# Mutating a minibinder against a ToxN/AbiQ family toxin

The target is a Mycoplasma toxin of the ToxN/AbiQ family, from a type III toxin-antitoxin system. All structures and binding changes here are computed by a model, and none is measured.

Target sequence: MKDFGLYVIDNKYLKFLYEIDKEVYYNPYKKAKPFVGIIIFLDNLNYFIPIISAKPKHSKLKTSSREHILITTTISDNNLSNKVYKKHMNNYIQILSLIDIKKMIPAPEGTYTKLNFNDFDPTYKKLLLKEYEFCLKNKQKIYKTATNLYTKQKETGVVLKRHCNFTILENSMNNWKNKK

Starting design, 75 residues: MAERDLSREQRRALASRRLDDVPGVSPEEREEMISIIERAMAAGLPPPDPDDDDGDAGRTPLQVIRDAGAAIDRQ

Predicted starting complex, target first:
């Protein structure tokens, strides 16, 4: 098994998957911030759950659900400017990132590389370290949520709105592996 | 249905919906953003997300879309 942690996914592979499933996170416009995913082992495959930097629209989401987990931190100062936050029990919590489980993808050897935090500018590196720490602390919840979603989609054959289709992506991954 | 199989008017309608939550743009700015998003869809690329400012850059939605437009033009 690969070590638990964060991995960067090759953009050519993401493009290949995007051609078959438009719900795949593929961003040809970002130069500095690649696809960063949490590795998990599902059905004898390596899956990668994307971590997405916080956006204003994420403040409307529950802290967790059957398809996502928010990475949050307590706000220790009162400076809310330039932060994505939500009100919780008469306090504010900052949303750092979204663990977008519904968008997880399978990837073969050669398409992913363990994240090197030193490849990034200091501001992004600090965020990635906080994300990694959160993922370590919550890895059982992340794994359980992902397993339940995967199993339900495979058993029912139903792909919910904005979800990746794990079966067609697995087939597409096999096609990628067979091309040399 | 693949987005590049859609008509130009259908792609423009989808692009317009992606901007429903973007505040503070003039009609001319909104038209510019729609045009860029539509061009990405016609090229088989993912529609650029106006909220996708790399988290630390402080760019406006318009600047995010303009940068995506420049990236499309370099292809």
């Amino acid at each position: 098994m690969k070590d638990f942690g964060l991995y960067v996914i090759d953009n050519k592979y993401l493009k290949f998957l995007y051609e078959i499933d438009k719900e795949v996170y593929y961003n040809p416009y970002k130069k500095a911030k690649p696809f960063v995913g949490i590795i998990i082992f599902l059905d004898n495959l390596n899956y990668f759950i994307p971590i997405i930097s916080a956006k204003p629209k994420h403040s409307k989401l529950k802290t967790s659900s059957r398809e996502h987990i928010l990475i949050t931190t307590t706000i220790s100062d009162n400076n809310l400017s330039n932060k994505v936050y939500k009100k919780h029990m008469n306090n504010y919590i900052q949303i750092l990132s979204l663990i977008d489980i519904k968008k997880m993808i399978p990837a073969p050897e050669g398409t992913y590389t363990k994240l090197n935090f030193n490849d990034f500018d200091p501001t992004y590196k600090k965020l990635l370290l906080k994300e990694y720490e959160f993922c370590l602390k919550n890895k059982q919840k992340i794994y359980k949520t992902a397993t339940n979603l995967y199993t339900k989609q495979k058993e029912t054959g139903v792909v919910l709105k904005r979800h990746c289709n794990f079966t067609i992506l697995e087939n597409s991954m096999n096609n990628w592996k067979n091309k040399k | 249905m693949a987005e590049r199989d859609l008509s130009r008017e259908q792609r423009r309608a989808l692009a317009s919906r992606r901007l429903d939550d973007v505040p503070g743009v003039s009609p001319e700015e909104r038209e510019e953003m729609i045009s860029i998003i539509e061009r990405a869809m016609a090229a088989g690329l993912p529609p650029p997300d106006p909220d996708d400012d790399d988290g630390d850059a402080g760019r406006t939605p318009l600047q995010v879309i303009r940068d995506a437009g420049a990236a499309i033009d370099r292809q």

The binder sits on the target through a long loop and its third helix. In the loop, Pro46 rests against the target's Tyr18, Tyr26 and Pro28, and its backbone hydrogen-bonds to Tyr29. That tyrosine also meets the binder's Pro48, Ala68 and Ile72. Further along the loop, Asp49, Asp52 and Asp54 form salt bridges with target lysines 30, 55 and 57.

Each mutant is built on, and compared with, the best design so far.

## Tyrosine in place of Pro46

For predicted binding, tyrosine here is strongly detrimental. The model cannot place the mutant reliably. Proline's compact ring fits against the target's Tyr18, Tyr26 and Pro28 while stiffening the loop, and tyrosine probably cannot do the same. Pro46 stays.

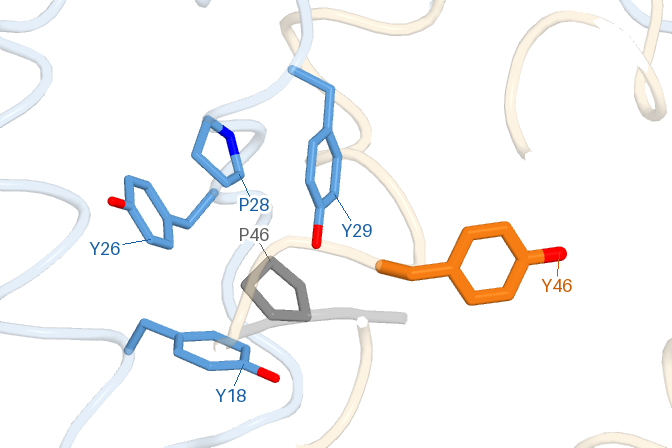
Tyrosine (orange) in place of Pro46 (gray), overlaid on the earlier pose, with target Tyr18, Tyr26, Pro28 and Tyr29 in blue. These views use one predicted model apiece and draw its polar contacts as dashes; only those that persist from model to model count as bonds in the text.

## Valine in place of Ala71

The valine mutant is predicted to bind more strongly than the starting design. In helix 3, alanine only grazes the target's Tyr29, whereas valine packs against it, so the extra methyl groups plausibly fill a gap beside the ring. Val71 is carried forward.

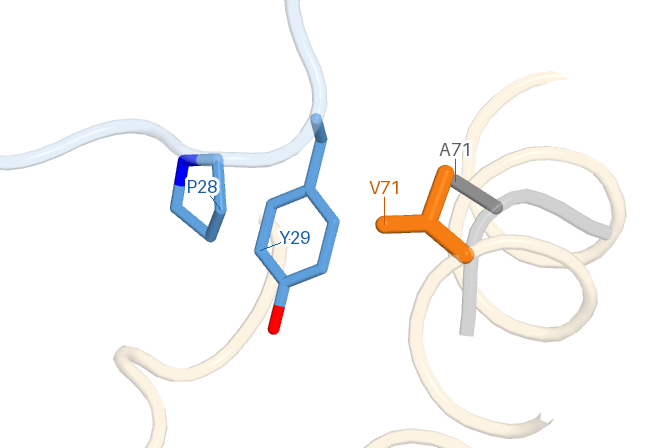
Valine in place of Ala71, with target Pro28 and Tyr29.

## Tyrosine in place of Asp54, alanine in place of Gly69, arginine in place of Ala70

The computed verdict on this trio is an improvement. Asp54 was hydrogen-bonding to the target backbone from Lys31 to Lys33. Tyrosine instead lies against the target's Pro56, Asn82 and Val84, a partly nonpolar patch suited to a ring. The binder's Asp56 also gains a salt bridge to target Lys33.

Helix positions 69 and 70 have no lasting target contact before or after, but this mutant alone cannot apportion the credit. All three mutations are kept.

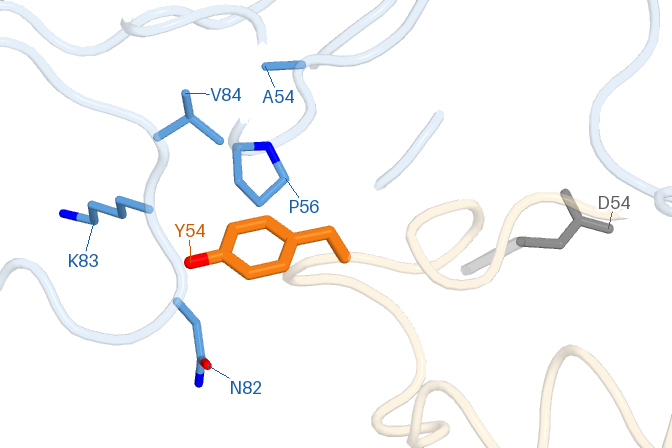
Tyrosine in place of Asp54, with the old binder overlaid on the new pose, near target Pro56, Asn82 and Val84.

## Methionine in place of Ile65

Introducing methionine here sharply lowers predicted affinity. Neither side chain holds a contact with the target, yet the pose shifts: the binder's Tyr54 leaves target Pro56 for Asn27 and Tyr29. Isoleucine may support the binder's own fold from helix 3, and it stays.

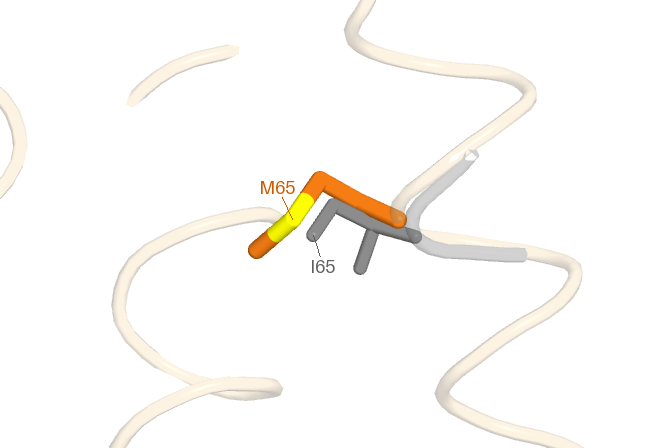
Methionine in place of Ile65, with no target residue close enough to draw.

## Serine in place of Asp52, glycine in place of Asp56, methionine in place of Ala68

This mutant behaves in the model as a severely compromised binder and is dropped. No dependable pose emerges. It removes two charges that paired with the target's Lys55 and Lys33, and enlarges a residue beside target Tyr29. Any of these could be responsible.

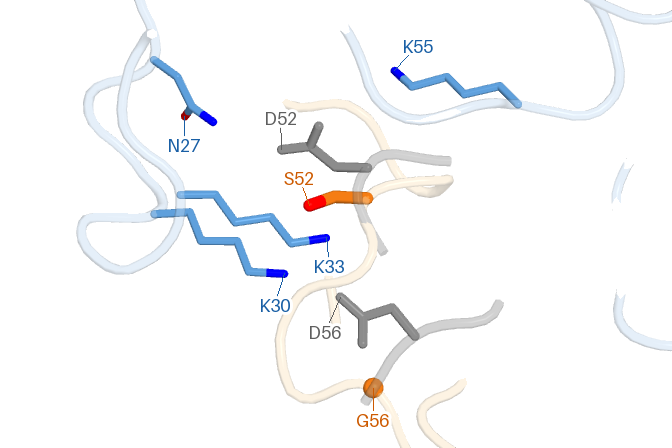
Serine in place of Asp52 and glycine in place of Asp56, with target Asn27, Lys30, Lys33 and Lys55.

## Glycine in place of Tyr54, alanine in place of Ile65, leucine in place of Ile72

Together these mutations are very harmful to predicted binding and are discarded. Glycine gives up the packing on the target's Pro56, Asn82 and Val84, and merely brushes Lys30 and Lys33. Leu72 still meets target Tyr29, and position 65 remains off the interface. The lost ring is a likely cause, though the others may contribute.

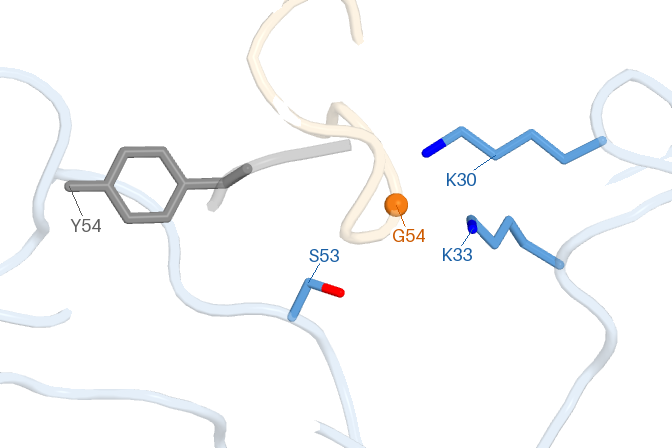
Glycine in place of Tyr54, with the old binder overlaid on the new pose, near target Lys30, Lys33 and Ser53.

## Asparagine in place of Ala2

The asparagine mutant is expected to bind about as strongly as the best design so far. Near the binder's N-terminus, alanine has no stable contact, and asparagine only skims the target's Lys22. Ala2 stays.

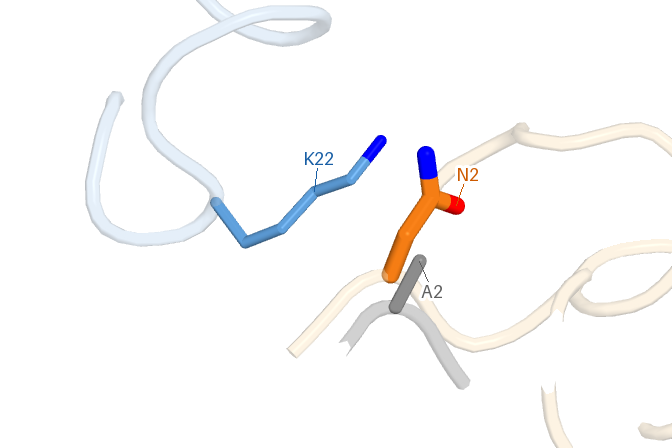
Asparagine in place of Ala2, with target Lys22.

## Methionine in place of Gln75

For methionine at the C-terminus, the prediction is no real difference. A faint contact with the target's Lys15 gives way to faint ones with Tyr26 and Pro28, probably burying too little to matter. Gln75 stays.

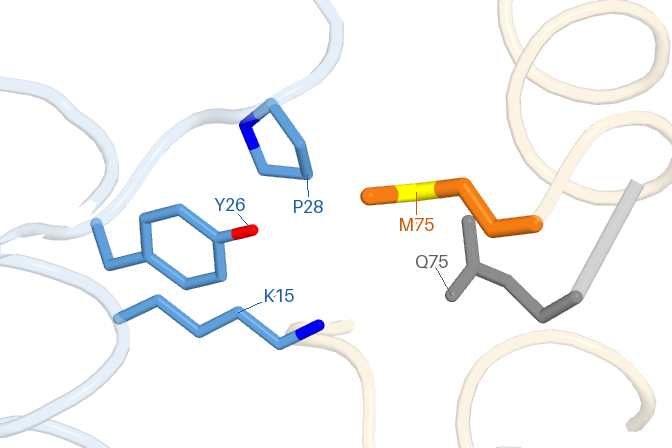
Methionine in place of Gln75, with target Lys15, Tyr26 and Pro28.

## Glutamate in place of Pro46, tyrosine in place of Asp51 and of Asp52

Introducing these three mutations greatly reduces modelled affinity, so none is kept. The mutant's position on the target becomes uncertain. It swaps proline for a charge beside the target's Tyr18 and Tyr26, and removes two acids next to Lys55. Their effects cannot be separated.

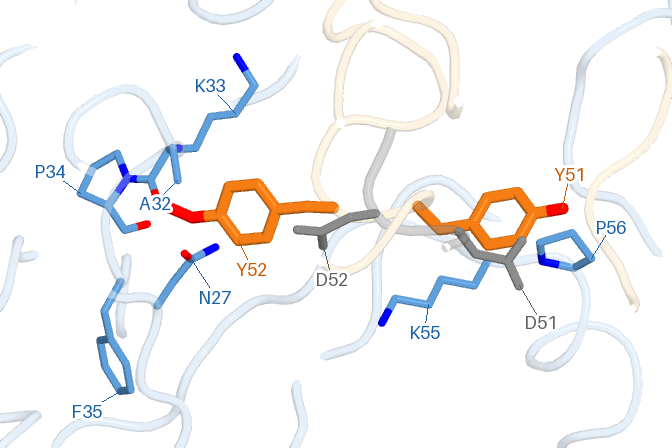
Tyrosine in place of Asp51 and of Asp52, with target residues including Asn27, Lys33, Lys55 and Pro56.

## Glutamate in place of Asp52

The glutamate mutant is modelled as roughly equivalent to the best design so far. Aspartate hydrogen-bonds to the target's Asn27 and pairs with Lys55. The longer glutamate gives up both but forms a salt bridge with Lys30, suggesting that an acid here can use either lysine. Asp52 stays.

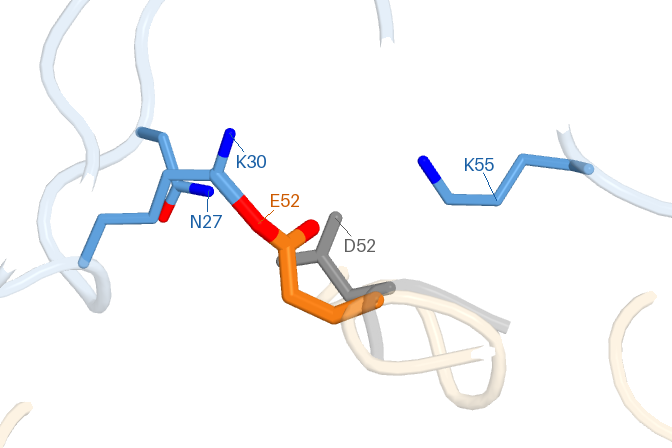
Glutamate in place of Asp52, with target Asn27, Lys30 and Lys55.

## Glutamate in place of Asp49

For predicted binding, this glutamate is about neutral. The salt bridge to the target's Lys55 fades to a light touch, while the binder's Asp56 gains one with Lys30, perhaps compensating. Asp49 stays.

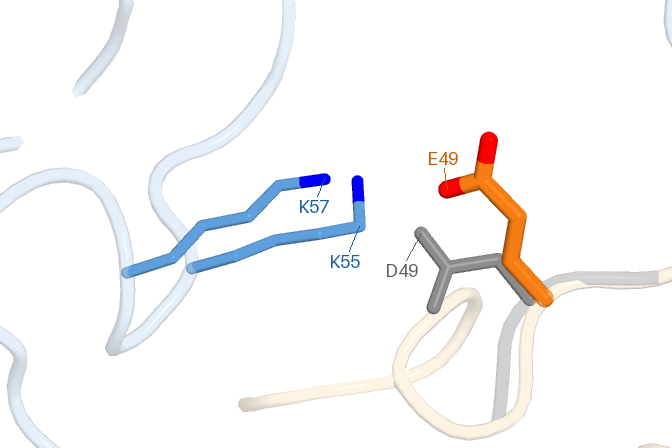
Glutamate in place of Asp49, with target Lys55 and Lys57.

## Tyrosine in place of Pro48, glutamate in place of Asp49, leucine in place of Val71

This mutant is predicted to bind far more weakly than the best design so far and is set aside. No trustworthy pose is found. Since Glu49 alone is tolerated, suspicion falls on the larger side chains at 48 and 71, which may crowd the target's Tyr29.

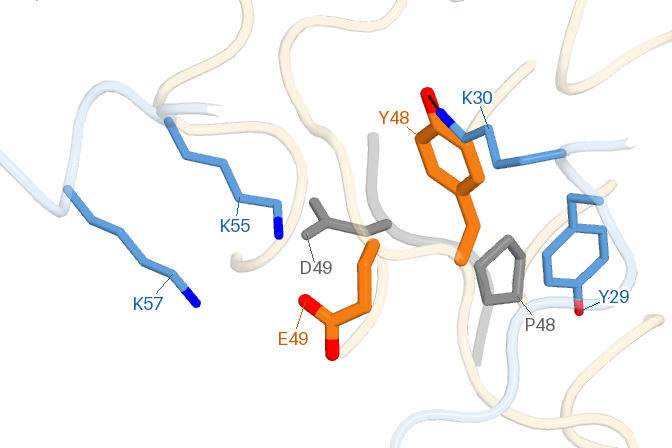
Tyrosine in place of Pro48 and glutamate in place of Asp49, with target Tyr29, Lys30, Lys55 and Lys57.

## Isoleucine in place of Leu45, leucine in place of Asp52, glycine in place of Ala68

The computed verdict on this combination is much worse, and it is dropped. The model settles on no clear pose. Leu45 had only glancing contact with the target's Tyr18 and Tyr29. Leucine at 52 cannot pair with a lysine, and glycine at 68 removes a methyl group from beside Tyr29 and may loosen helix 3. No single cause is isolated.

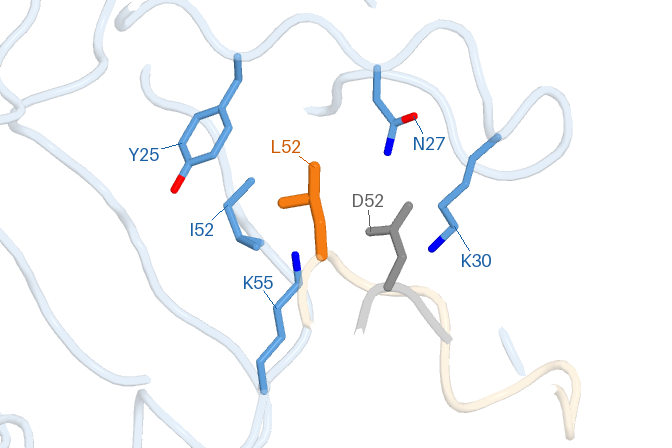
Leucine in place of Asp52, overlaid on the earlier pose, with target residues including Asn27, Lys30 and Lys55.

## Valine in place of Arg59

Introducing valine at this loop position raises predicted affinity. Neither residue keeps in touch with the target, but the binder's Asp53 gains packing and a salt bridge with target Lys33. Removing a positive charge may free the acidic loop to engage the lysines. Val59 is carried forward.

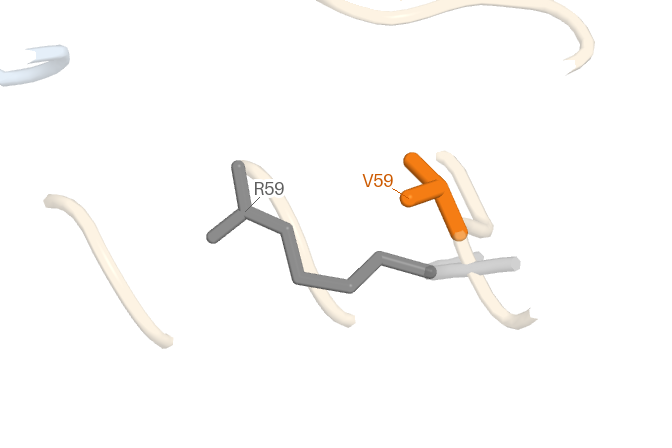
Valine in place of Arg59, with no target residue close enough to draw.

## Lysine in place of Ala68

The lysine mutant is modelled as a badly weakened binder. Like alanine, it packs against the target's Tyr29, but the loop's contacts rearrange. Despite new salt bridges elsewhere, the binder's Asp52 loses its hydrogen bond to target Asn27, and Asp53 its packing on Lys33. A long, positive side chain may disturb the acidic loop. Ala68 stays.

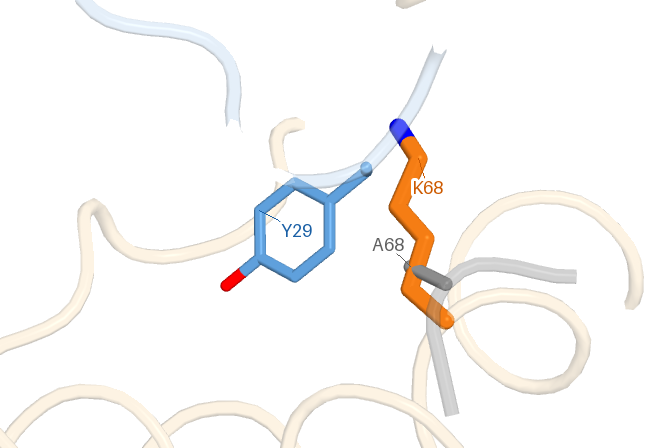
Lysine in place of Ala68, with target Tyr29.

## Isoleucine in place of Pro46

For predicted binding, isoleucine here is highly damaging. As with tyrosine, no reliable pose remains. Hydrophobicity alone seems insufficient beside the target's Tyr18, Tyr26 and Pro28, which points to proline's shape or backbone constraint. Pro46 stays.

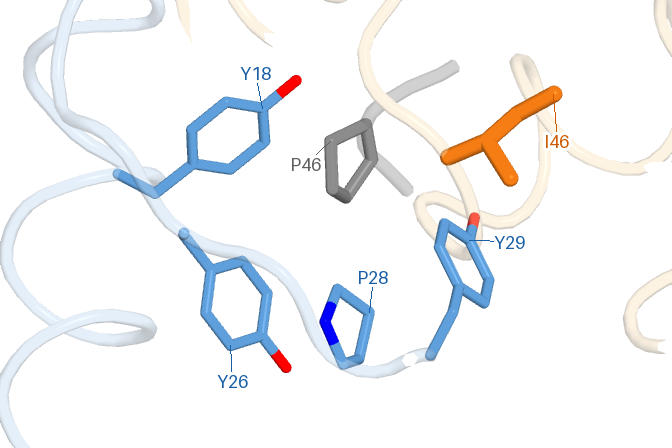
Isoleucine in place of Pro46, overlaid on the earlier pose, with target Tyr18, Tyr26, Pro28 and Tyr29.

## Aspartate in place of Tyr54

This reversion is expected to bind much more weakly than the best design so far. Aspartate forms salt bridges with the target's Lys30 and Lys33 but abandons Pro56, Asn82 and Val84, while the binder's Asp52 and Asp53 each lose a salt bridge. Made alone, the change supports tyrosine's part in the earlier three-mutation gain. Tyr54 stays.

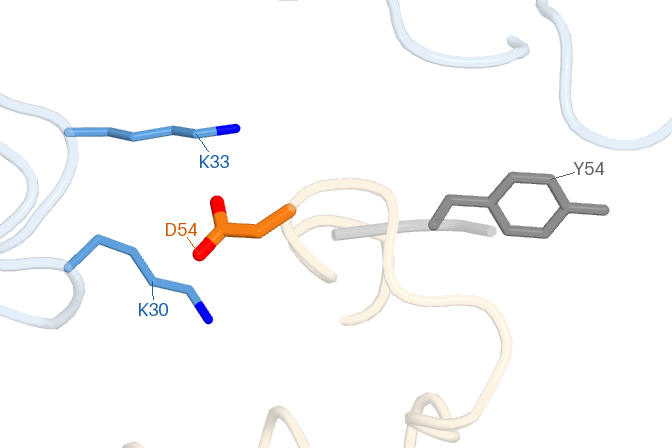
Aspartate in place of Tyr54, with the old binder overlaid on the new pose, near target Lys30 and Lys33.

## The resulting design

The best design overall carries Tyr54, Val59, Ala69, Arg70 and Val71. It is predicted to bind far better than the start, with a confidently modelled interface.

Final sequence: MAERDLSREQRRALASRRLDDVPGVSPEEREEMISIIERAMAAGLPPPDPDDDYGDAGVTPLQVIRDAARVIDRQ

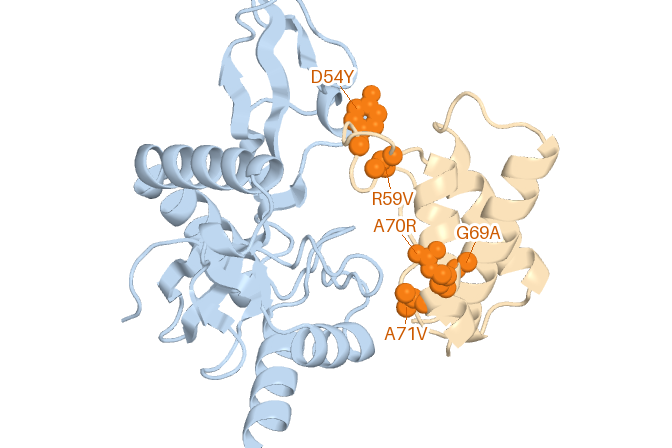
The final complex, with the target pale blue, the binder pale orange and the side chains changed from the start as orange spheres.

## What this target wants from a binder

The predictions favor compact, nonpolar side chains around the target's Tyr29: Pro48, Ala68, Val71 and Ile72, with Pro46 also fitting against Tyr18, Tyr26 and Pro28. They favor tyrosine at binder position 54, covering target Pro56, Asn82 and Val84.

They also favor an acidic loop, with binder positions 49, 52, 53 and 56 facing target Lys30, Lys33 and Lys55. Glutamate is tolerated at 49 or 52. Mutants lacking an acid at 52 all fare poorly, though each carries other changes.

On these predictions, avoid replacing Pro46, trading Tyr54 for another acid, or putting lysine at 68. Residues off the interface deserve care too: the model prefers valine to arginine at 59, and isoleucine to methionine at 65.